The target was a bacterial toxin of the HicA family, part of a type II toxin-antitoxin system. Its sequence was: MNLPRDIDFSELIKKLKKIGYMIDRQKGSHIRLKTEINGEHHITVPAPAHDPIKIGTLNNIILDVSEHMGISKKEMIYKLFD

The starting binder was an antibody Fv: VH: EVQLVESGGGLVQPGGSLRLSCATSGYTEGFYVIHWVRQAPGKGLEWVASIYSSSGTTNYNQRFKGRFTISLDKSKRTAYLQMNSLRAEDTAVYYCASGYNAVLQYWGQGTLVTVSS VL: DIQMTQSPSSLSASVGDRVTITCRASQSISGFVRILLHWYQQKPGKAPKVLISYVDNLQSGVPSRFSGSGSGTDFTLTISSLQPEDFATYYCQHMYNRRITFGQGTKVEIK

The two are predicted to dock like this:
């Protein structure tokens, strides 16, 4: 498991857009993204006020994305950050 | 080697409840997904529910309208299917299965549930 | 949800025949990395077993006479030379939005 340690909000959003997520609507202090790939799925990313993103939060986001896309978390990490 | 063993099937009257168990062993990773799949006599396979052990996320076939609940006890490595308000059409062999990327690689032997007056 | 319709629902064939089973999705199937479309074999009284994953990826220990293909809405399982042990029911399966759908099955009987 090789999660990046100092990823910022903008970097994560950029990576998620590459795999088919789009900014959907504001959600208070968080940004909501949506994908239609493999069915509709929504995720929420913390606003950039406290960059870098905490590792536990990053892990939960990546796990949720990987489970939706039907690949392992390990494979998702490679796809996003390699 | 991954193994899945179902238990808890039997005869139950319409309107009754039953809890099935799926004991799992042999996983080398800290992540697994457990599915329940049923098969009525002479009929095809029908997916019932899934649970992801890492996230706890559950997904259900909407046909059952909340009558069935999947859960997981990680300490016992056992998944459960709670079935309520049972009907005659719920009579089936219930399999648990496990896999990666929705490939149901491993299957138990199945447990028979008969709903009859 | 995406419906999976298999054709034919049953067939009879002789040993050595080429057998083709089709699975049609109610809408076009695509995946993130790979198409989540799989084929299972089930013999009477037994649990199913996976034959082919991701459209065309033959599982370990499965004879090379089995193959899969397809894209979009149309997918096929082919047995190039039917053997007596291939008497079984075959299912396609897809996952969409974390929900699993099986085709209704195709029963293959040996003449």
């Amino acid at each position: 498991m090789n999660l990046p340690r100092d990823i910022d909000f903008s970097e994560l959003i950029k990576k998620l857009k590459k795999i088919g997520y789009m900014i959907d609507r504001q959600k208070g202090s968080h940004i909501r993204l949506k994908t239609e790939i493999n069915g509709e799925h929504h995720i929420t990313v913390p606003a950039p006020a406290h960059d870098p993103i905490k590792i536990g939060t990053l892990n939960n986001i990546i796990l949720d994305v990987s489970e939706h896309m039907g690949i392992s978390k390990k494979e998702m990490i490679y796809k996003l950050f390699d | 080697e991954v193994q899945l063993v179902e238990s808890g099937g039997g005869l139950v009257q319409p309107g009754g409840s039953l809890r099935l168990s799926c004991a799992t062993s042999g996983y080398t990773e800290g992540f697994y997904v457990i599915h329940w799949v049923r098969q009525a006599p002479g009929k095809g396979l029908e997916w019932v529910a899934s649970i992801y052990s890492s996230s706890g996320t559950t997904n259900y076939n909407q046909r059952f309208k909340g009558r069935f609940t999947i859960s997981l006890d990680k300490s016992k490595r056992t998944a459960y299917l709670q079935m309520n308000s049972l009907r005659a059409e719920d009579t089936a062999v219930y399999y648990c299965a496990s896999g990666y990327n929705a490939v149901l690689q491993y299957w138990g032997q199945g447990t028979l549930v008969t709903v009859s007056s | 949800d995406i419906q999976m319709t298999q054709s034919p629902s049953s067939l009879s064939a002789s040993v050595g025949d080429r057998v083709t089973i089709t699975c049609r999705a109610s809408q076009s199937i695509s995946g993130f990395v790979r198409i989540l479309l799989h084929w299972y074999q089930q013999k009477p009284g037994k649990a199913p077993k996976v034959l082919i994953s991701y459209v065309d990826n033959l599982q370990s220990g499965v004879p090379s006479r089995f193959s899969g293909s397809g894209s979009g809405t149309d997918f096929t399982l082919t047995i190039s030379s039917l053997q007596p042990e291939d008497f079984a029911t075959y299912y396609c399966q897809h996952m969409y939005n974390r929900r699993i759908t099986f085709g209704q099955g195709t029963k293959v009987e040996i003449k």

Residues were numbered sequentially along each chain, without an antibody numbering scheme. The site took in the target's helical stretch from L63 to M69, the G70–S72 loop and the following helix, together with I19 and the segment around N38. All structures and binding outcomes described here were predicted by computation, and none was measured.

## Step 1: light-chain F32Y and N97H

Light-chain F32Y and N97H were made together. F32 had rested against target I19, M69, M76 and K79, while N97 had touched target G39 and shared a backbone hydrogen bond with N38. Upon these mutations, the complex was predicted to form far less readily, and the starting design remained the baseline. The variant could not be placed reliably. A hydroxyl may have suited the largely nonpolar patch poorly, but the histidine could equally have been responsible.

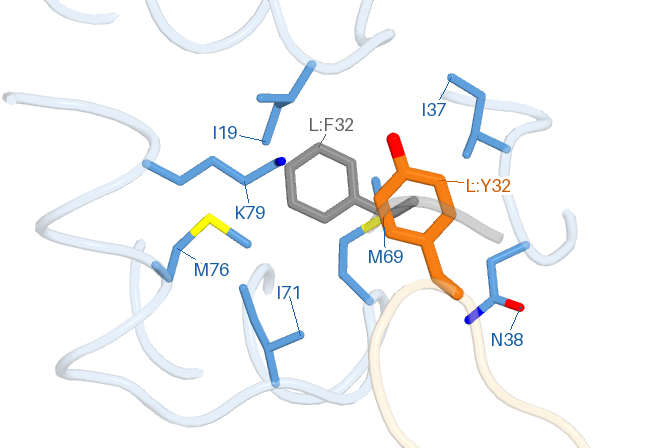
Light-chain F32Y near target I19, M69, M76 and K79, with the old side chain gray, the new one orange and target residues blue. These views use one predicted model apiece and draw its polar contacts as dashes; a bond that most other predictions lack is treated as absent in the text.

## Step 2: light-chain L36P

Light-chain L36P replaced a leucine that lay against target G70. Edited in this way, the binder was expected to bind less strongly, and the leucine was kept. No dependable arrangement emerged. Proline has a shorter reach and constrains the backbone, so it may have lost the contact or distorted CDR-L1.

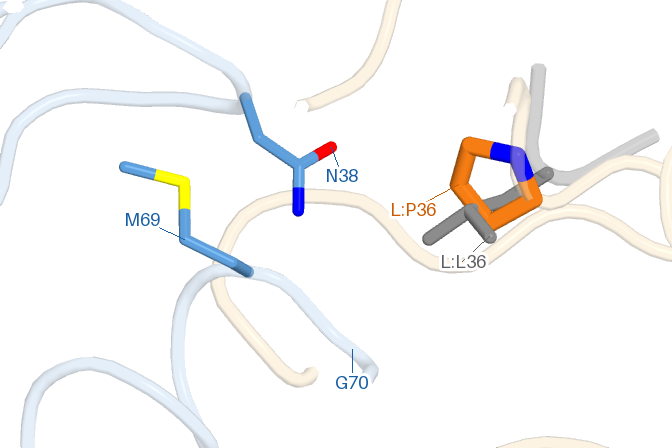
Light-chain L36P beside target N38, M69 and G70.

## Step 3: heavy-chain Y52K

Heavy-chain Y52K removed a ring that leaned on target E67. With lysine in place, the binder fell far short of the baseline in predicted binding and was discarded. Its position on the target was uncertain. Although lysine could in principle pair with glutamate, a flexible charged chain apparently could not replace the ring's broad surface.

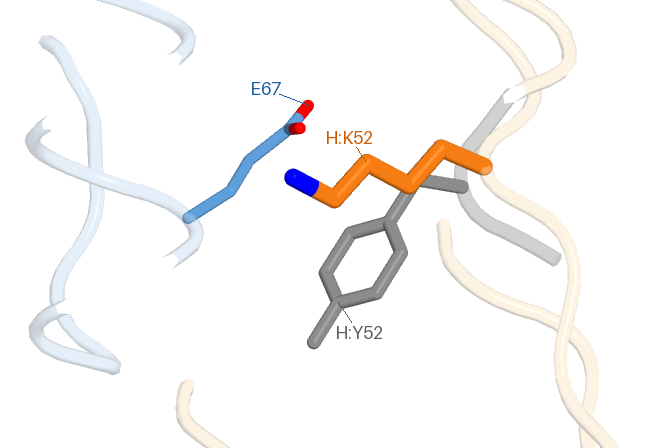
Heavy-chain Y52K near target E67, with the variant overlaid on the baseline's pose.

## Step 4: heavy-chain Y100F and light-chain Y96K

Heavy-chain Y100F altered a residue that grazed target S72, and light-chain Y96K one that covered target N38 and G39. The variant was classed as sharply lowering predicted affinity, and neither mutation was kept. No clear binding mode was found. Losing the light-chain ring was the more drastic chemical change, but its effect was not isolated.

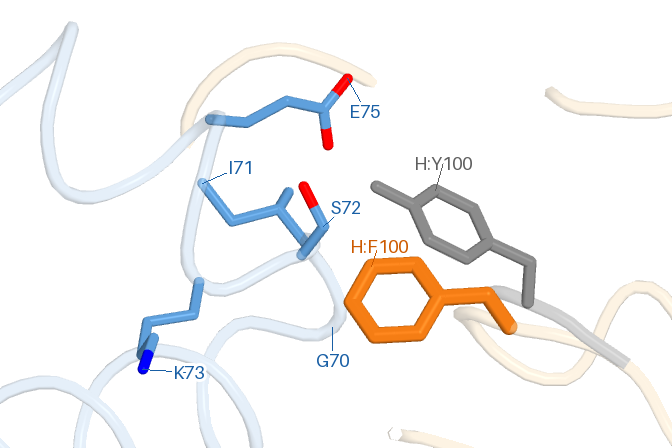
Heavy-chain Y100F overlaid on the baseline's pose, near target I71, S72 and K73.

## Step 5: light-chain M95W and R98Y

Light-chain M95W was paired with light-chain R98Y. M95 had only brushed target N38 and G70, whereas R98 had formed salt bridges with target D64 and E67, hydrogen-bonded to the D64 backbone and lain along E67 and H68. The predicted effect was weaker binding, so the baseline stood. The new contacts could not be established. Tyrosine cannot form salt bridges, which offered one explanation, although the bulky tryptophan might also have interfered.

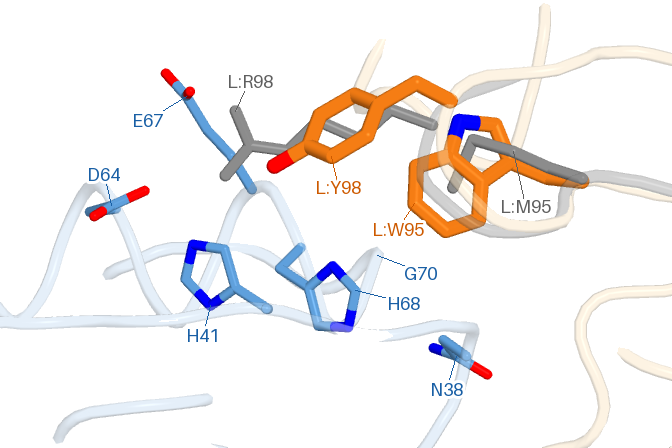
Light-chain R98Y and M95W with target N38, D64, E67, H68 and G70.

## Step 6: light-chain F32R

Light-chain F32R, made alone, replaced the ring that met target I19, M69, M76 and K79. For this variant, binding was expected to be much weaker than the baseline's, and it was dropped. Modelling gave no trustworthy placement. A positive charge was probably unwelcome among nonpolar side chains and beside a lysine.

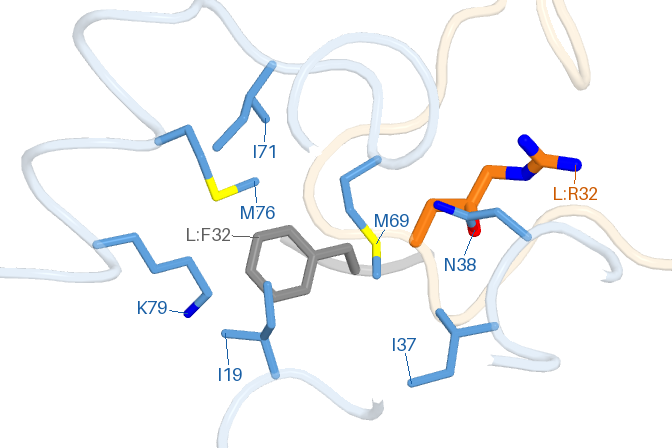
Light-chain F32R near target I19, M69, M76 and K79.

## Step 7: light-chain F32I and R98A

Light-chain F32I changed the same ring, while light-chain R98A removed the side chain bridging target D64 and E67. Upon this double mutation, the modelled complex formed far less readily, leaving the baseline unchanged. Its geometry was unresolved. Lost charge pairing was a plausible cause, as in step 5, but the branched isoleucine may also have fitted poorly.

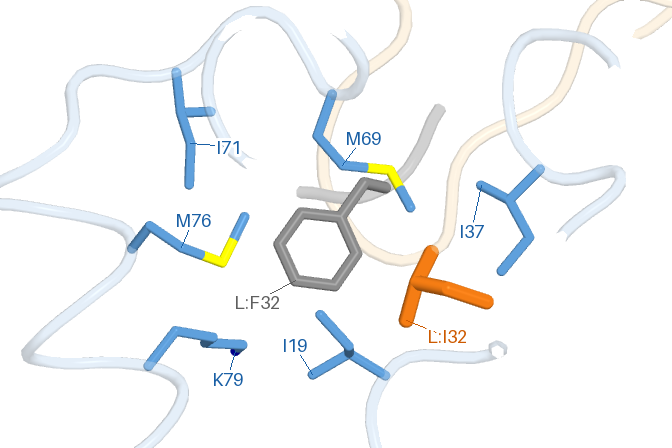
Light-chain F32I superimposed on the baseline's pose, near target I19, M69, M76 and K79.

## Step 8: heavy-chain Y100E and light-chain F32L

Heavy-chain Y100E replaced the tyrosine that skimmed target S72, and light-chain F32L the ring on the patch around target I19. With both in place, the binder outperformed the baseline in predicted binding and became the new baseline.

Heavy-chain E100 now sat against target S72, while light-chain L32 retained only target I19. Elsewhere, heavy-chain N101 gained a hydrogen bond to the backbone of target S66, and light-chain V33 reached target I19. The smaller side chains may have let the loops settle differently, though neither mutation could be credited alone.

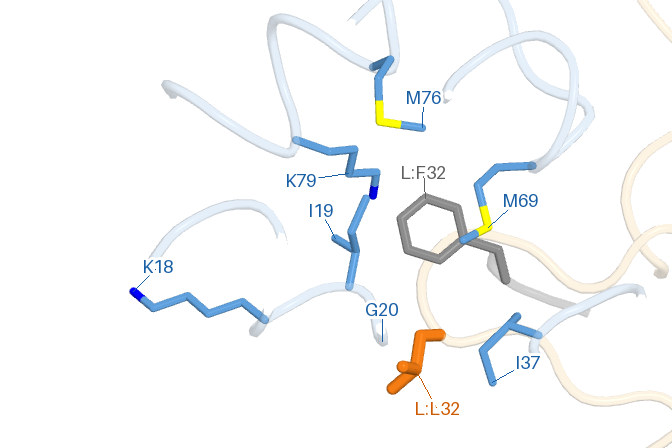
Light-chain F32L with target I19, M69, M76 and K79.

## Step 9: heavy-chain F31Y and light-chain R34Y

Heavy-chain F31Y modified a ring touching target L63. Light-chain R34Y replaced an arginine that lay on target I71 and formed a salt bridge with E75. The pair was computed to be affinity-lowering and was not retained.

Heavy-chain Y31 touched target L63 and E67, while light-chain Y34 met target I71, E75 and K79 and hydrogen-bonded to E75. The wider contact may not have repaid the lost salt bridge, although either tyrosine could have carried the cost.

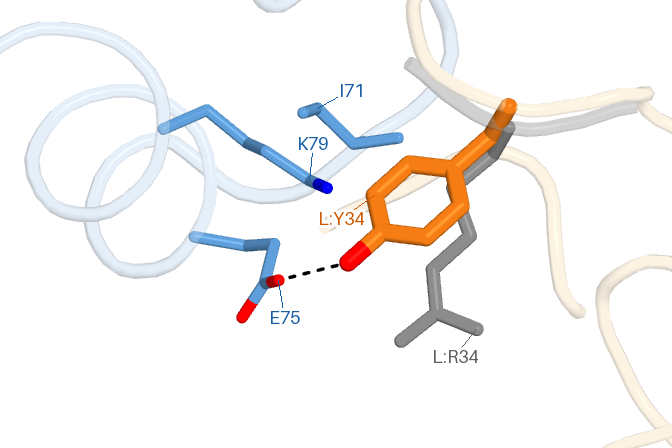
Light-chain R34Y beside target I71, E75 and K79.

## Step 10: light-chain S30Q

Light-chain S30Q lengthened a residue in marginal contact with target I37 and N38. The likely effect, as modelled, was binding neither stronger nor weaker, and the serine stayed. Glutamine merely grazed target I37, suggesting a peripheral position where neither polar side chain contributed much.

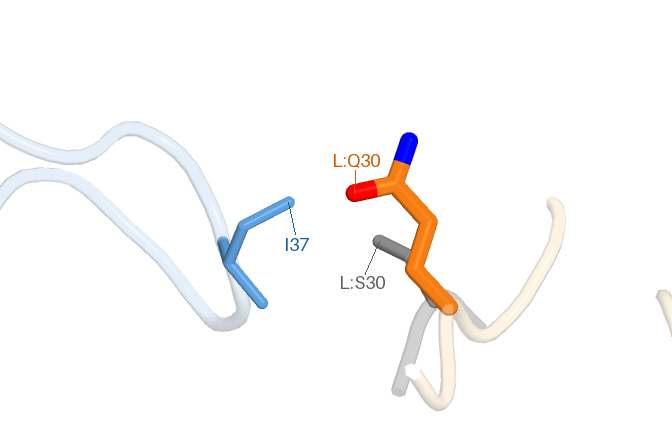
Light-chain S30Q next to target I37.

## Step 11: heavy-chain F31Y and S54L

Heavy-chain F31Y and S54L both altered residues that adjoined target L63. For this variant, expected binding was far weaker than the baseline's, and both were set aside. It had no well-defined position on the target. Leucine may have crowded a space suited to serine, but the tyrosine, also present in step 9, could not be excluded as a cause.

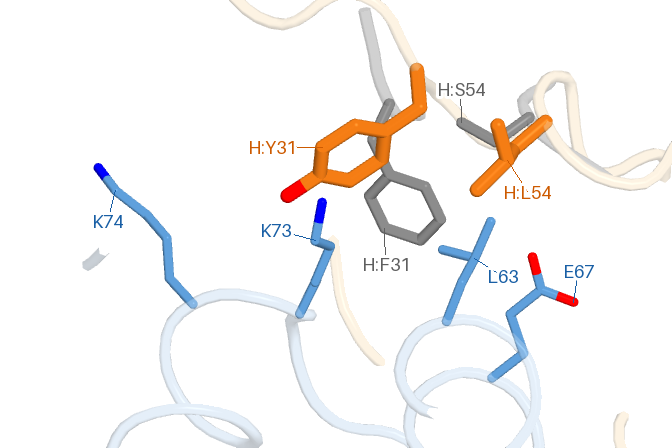
Heavy-chain F31Y and S54L laid onto the baseline's pose, near target L63, E67 and K73.

## Step 12: heavy-chain G99P and light-chain V33L

Heavy-chain G99P changed a glycine with no persistent target contact, and light-chain V33L enlarged a valine touching target I19 and K79. Upon these mutations, the complex was predicted to form much less readily, so the baseline held. No reliable contacts could be read. Proline might have reshaped CDR-H3, or leucine might have overfilled the valine's space.

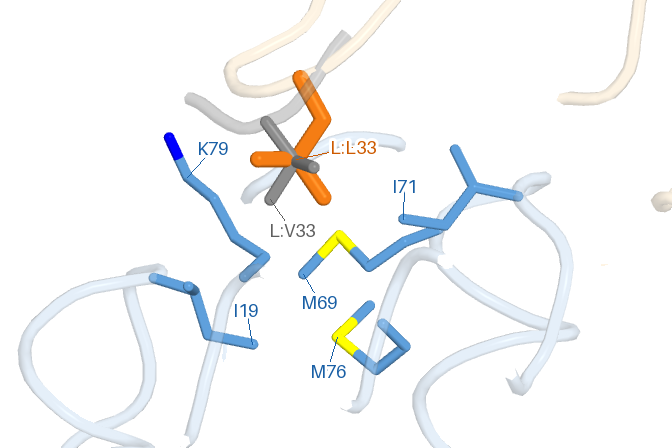
Light-chain V33L near target I19, M69, I71 and K79.

## Step 13: heavy-chain E100Y and light-chain V33L

Light-chain V33L again replaced the valine beside target I19 and K79, now with heavy-chain E100Y, which reverted the glutamate against target S72. So edited, the binder was predicted to bind far less strongly and was rejected. Its placement was again doubtful. The repeated loss cast suspicion on the leucine, but the reversion also undid part of step 8.

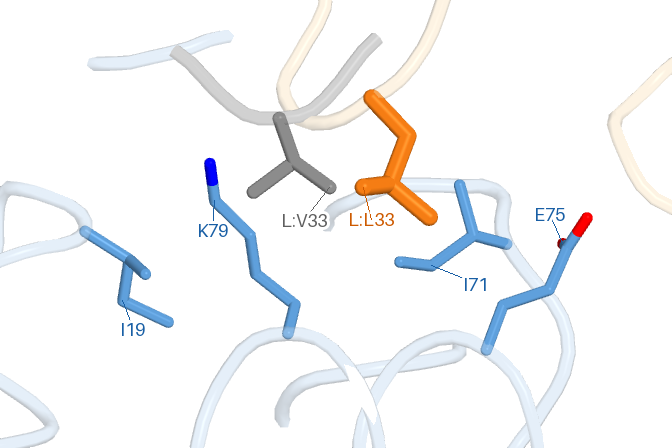
Light-chain V33L with target I19, I71, E75 and K79.

## Step 14: heavy-chain F31D

Heavy-chain F31D exchanged the ring on target L63 for a short acidic side chain. With aspartate in place, the binder surpassed the baseline in computed binding, and the mutation was carried forward. D31 formed a salt bridge with target K73. Although the old contact had been hydrophobic, pairing with the nearby lysine appeared to be worth more.

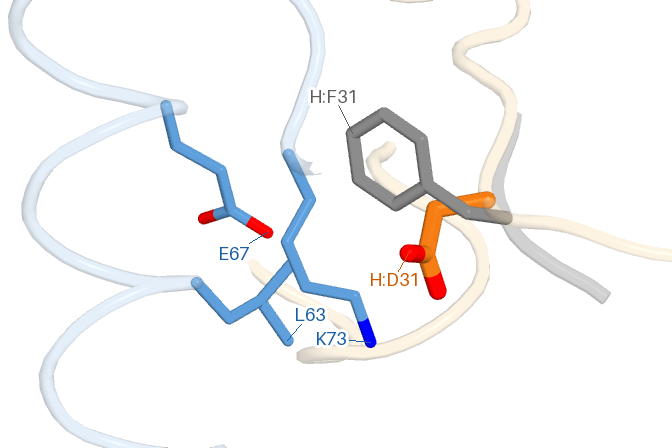
Heavy-chain F31D near target L63, E67 and K73.

## Step 15: heavy-chain Y52W and light-chain Y54F

Heavy-chain Y52W enlarged the ring against target E67. Light-chain Y54F altered a tyrosine that touched target I71 and hydrogen-bonded to the G70 backbone. The variant was classed by prediction as affinity-lowering and was not adopted.

Both rings kept their packing partners, but the hydroxyl's hydrogen bond disappeared. Heavy-chain A102 gained a backbone hydrogen bond with target G70, while heavy-chain E100 lost target S72, and heavy-chain N101 lost its bond to target S66 and its contact with G70. The missing hydroxyl may have let CDR-H3 shift along the target loop, though the tryptophan could also have contributed.

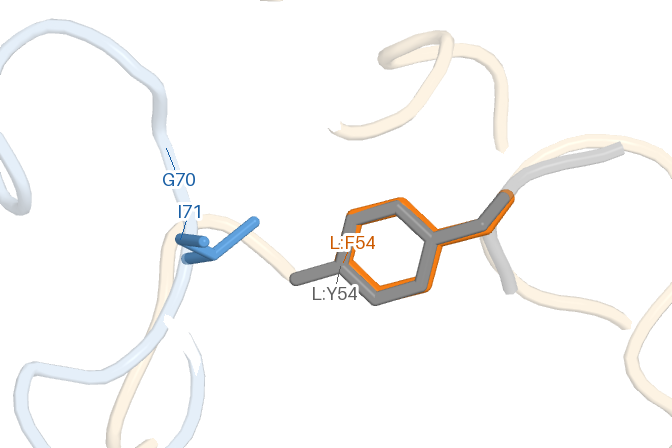
Light-chain Y54F beside target G70 and I71.

## Step 16: heavy-chain V33A and T57R

Heavy-chain V33A trimmed a residue without lasting target contact, and heavy-chain T57R replaced one that scarcely reached target E67. The predicted effect was stronger binding, and both mutations entered the baseline.

A33 still made no consistent contact, whereas R57 lay against target D64 and formed salt bridges with D64 and E67. Added positive charge at this acidic helix face was the likeliest explanation, but an indirect benefit from the alanine was not ruled out.

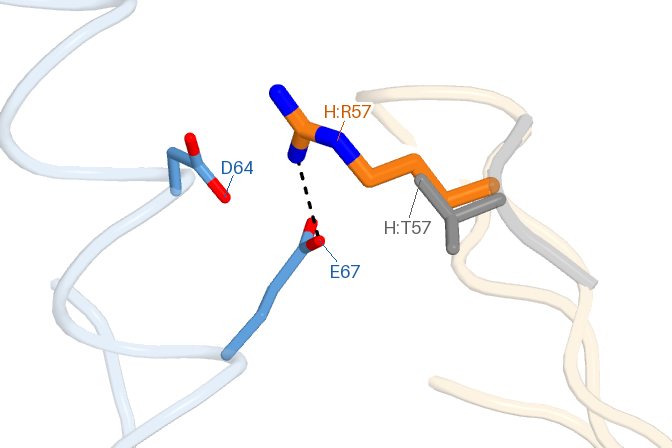
Heavy-chain T57R with target D64 and E67.

## Step 17: heavy-chain N101L

Heavy-chain N101L replaced an asparagine that rested on target G70 and I71 and hydrogen-bonded to the backbones of S66 and I71. For this variant, binding was expected to be weaker than the baseline's, and the asparagine was retained.

Leucine preserved the packing but lost the hydrogen bonds, and the salt bridge between heavy-chain D31 and target K73 also vanished. Since leucine and asparagine are similar in shape, the polar amide was probably what mattered.

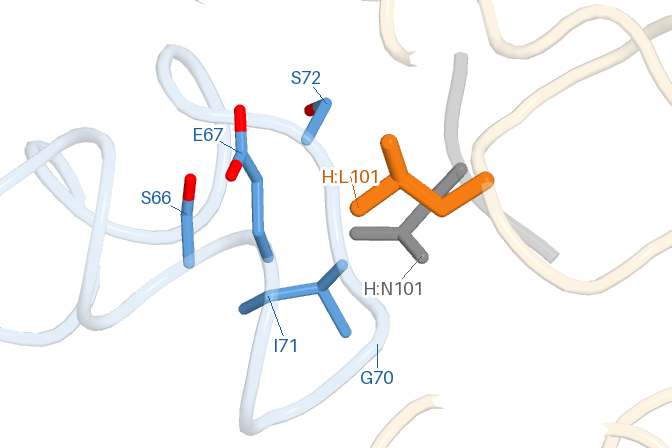
Heavy-chain N101L near target S66, G70 and I71.

## The resulting design

The best design was that of step 16, carrying heavy-chain F31D, V33A, T57R and Y100E and light-chain F32L. Its predicted binding was far better than the starting design's, and its interface was modelled with confidence.

Its sequence was: VH: EVQLVESGGGLVQPGGSLRLSCATSGYTEGDYAIHWVRQAPGKGLEWVASIYSSSGRTNYNQRFKGRFTISLDKSKRTAYLQMNSLRAEDTAVYYCASGENAVLQYWGQGTLVTVSS VL: DIQMTQSPSSLSASVGDRVTITCRASQSISGLVRILLHWYQQKPGKAPKVLISYVDNLQSGVPSRFSGSGSGTDFTLTISSLQPEDFATYYCQHMYNRRITFGQGTKVEIK

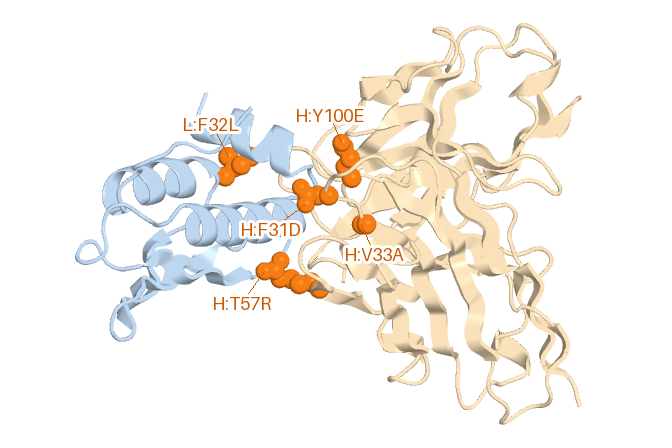
The whole final complex, with the target pale blue, the binder pale orange and side chains that differ from the start as orange spheres.

The predictions favored charges complementary to the target's helices. Arginines at heavy-chain 57 and light-chain 98 faced target D64 and E67, with heavy-chain Y52 and S55 also engaging E67. Heavy-chain D31 paired with target K73, and light-chain R34 with target E75. Around the G70–S72 loop, the preferred design offered hydrogen bonds to the target backbone through heavy-chain N101 and light-chain Y54, with packing from light-chain L36 and heavy-chain E100. Modest nonpolar side chains, light-chain L32 and V33, covered the target's I19 patch, while light-chain Y96 and N97 held its N38 loop.

On the evidence of single mutations, the predictions disfavored arginine at light-chain 32, proline at light-chain 36, lysine at heavy-chain 52 and loss of the amide at heavy-chain 101. Paired mutations argued, less conclusively, against enlarging light-chain V33 or heavy-chain S54, and against giving up the interfacial arginines, the ring of light-chain Y96 or the hydroxyl of light-chain Y54.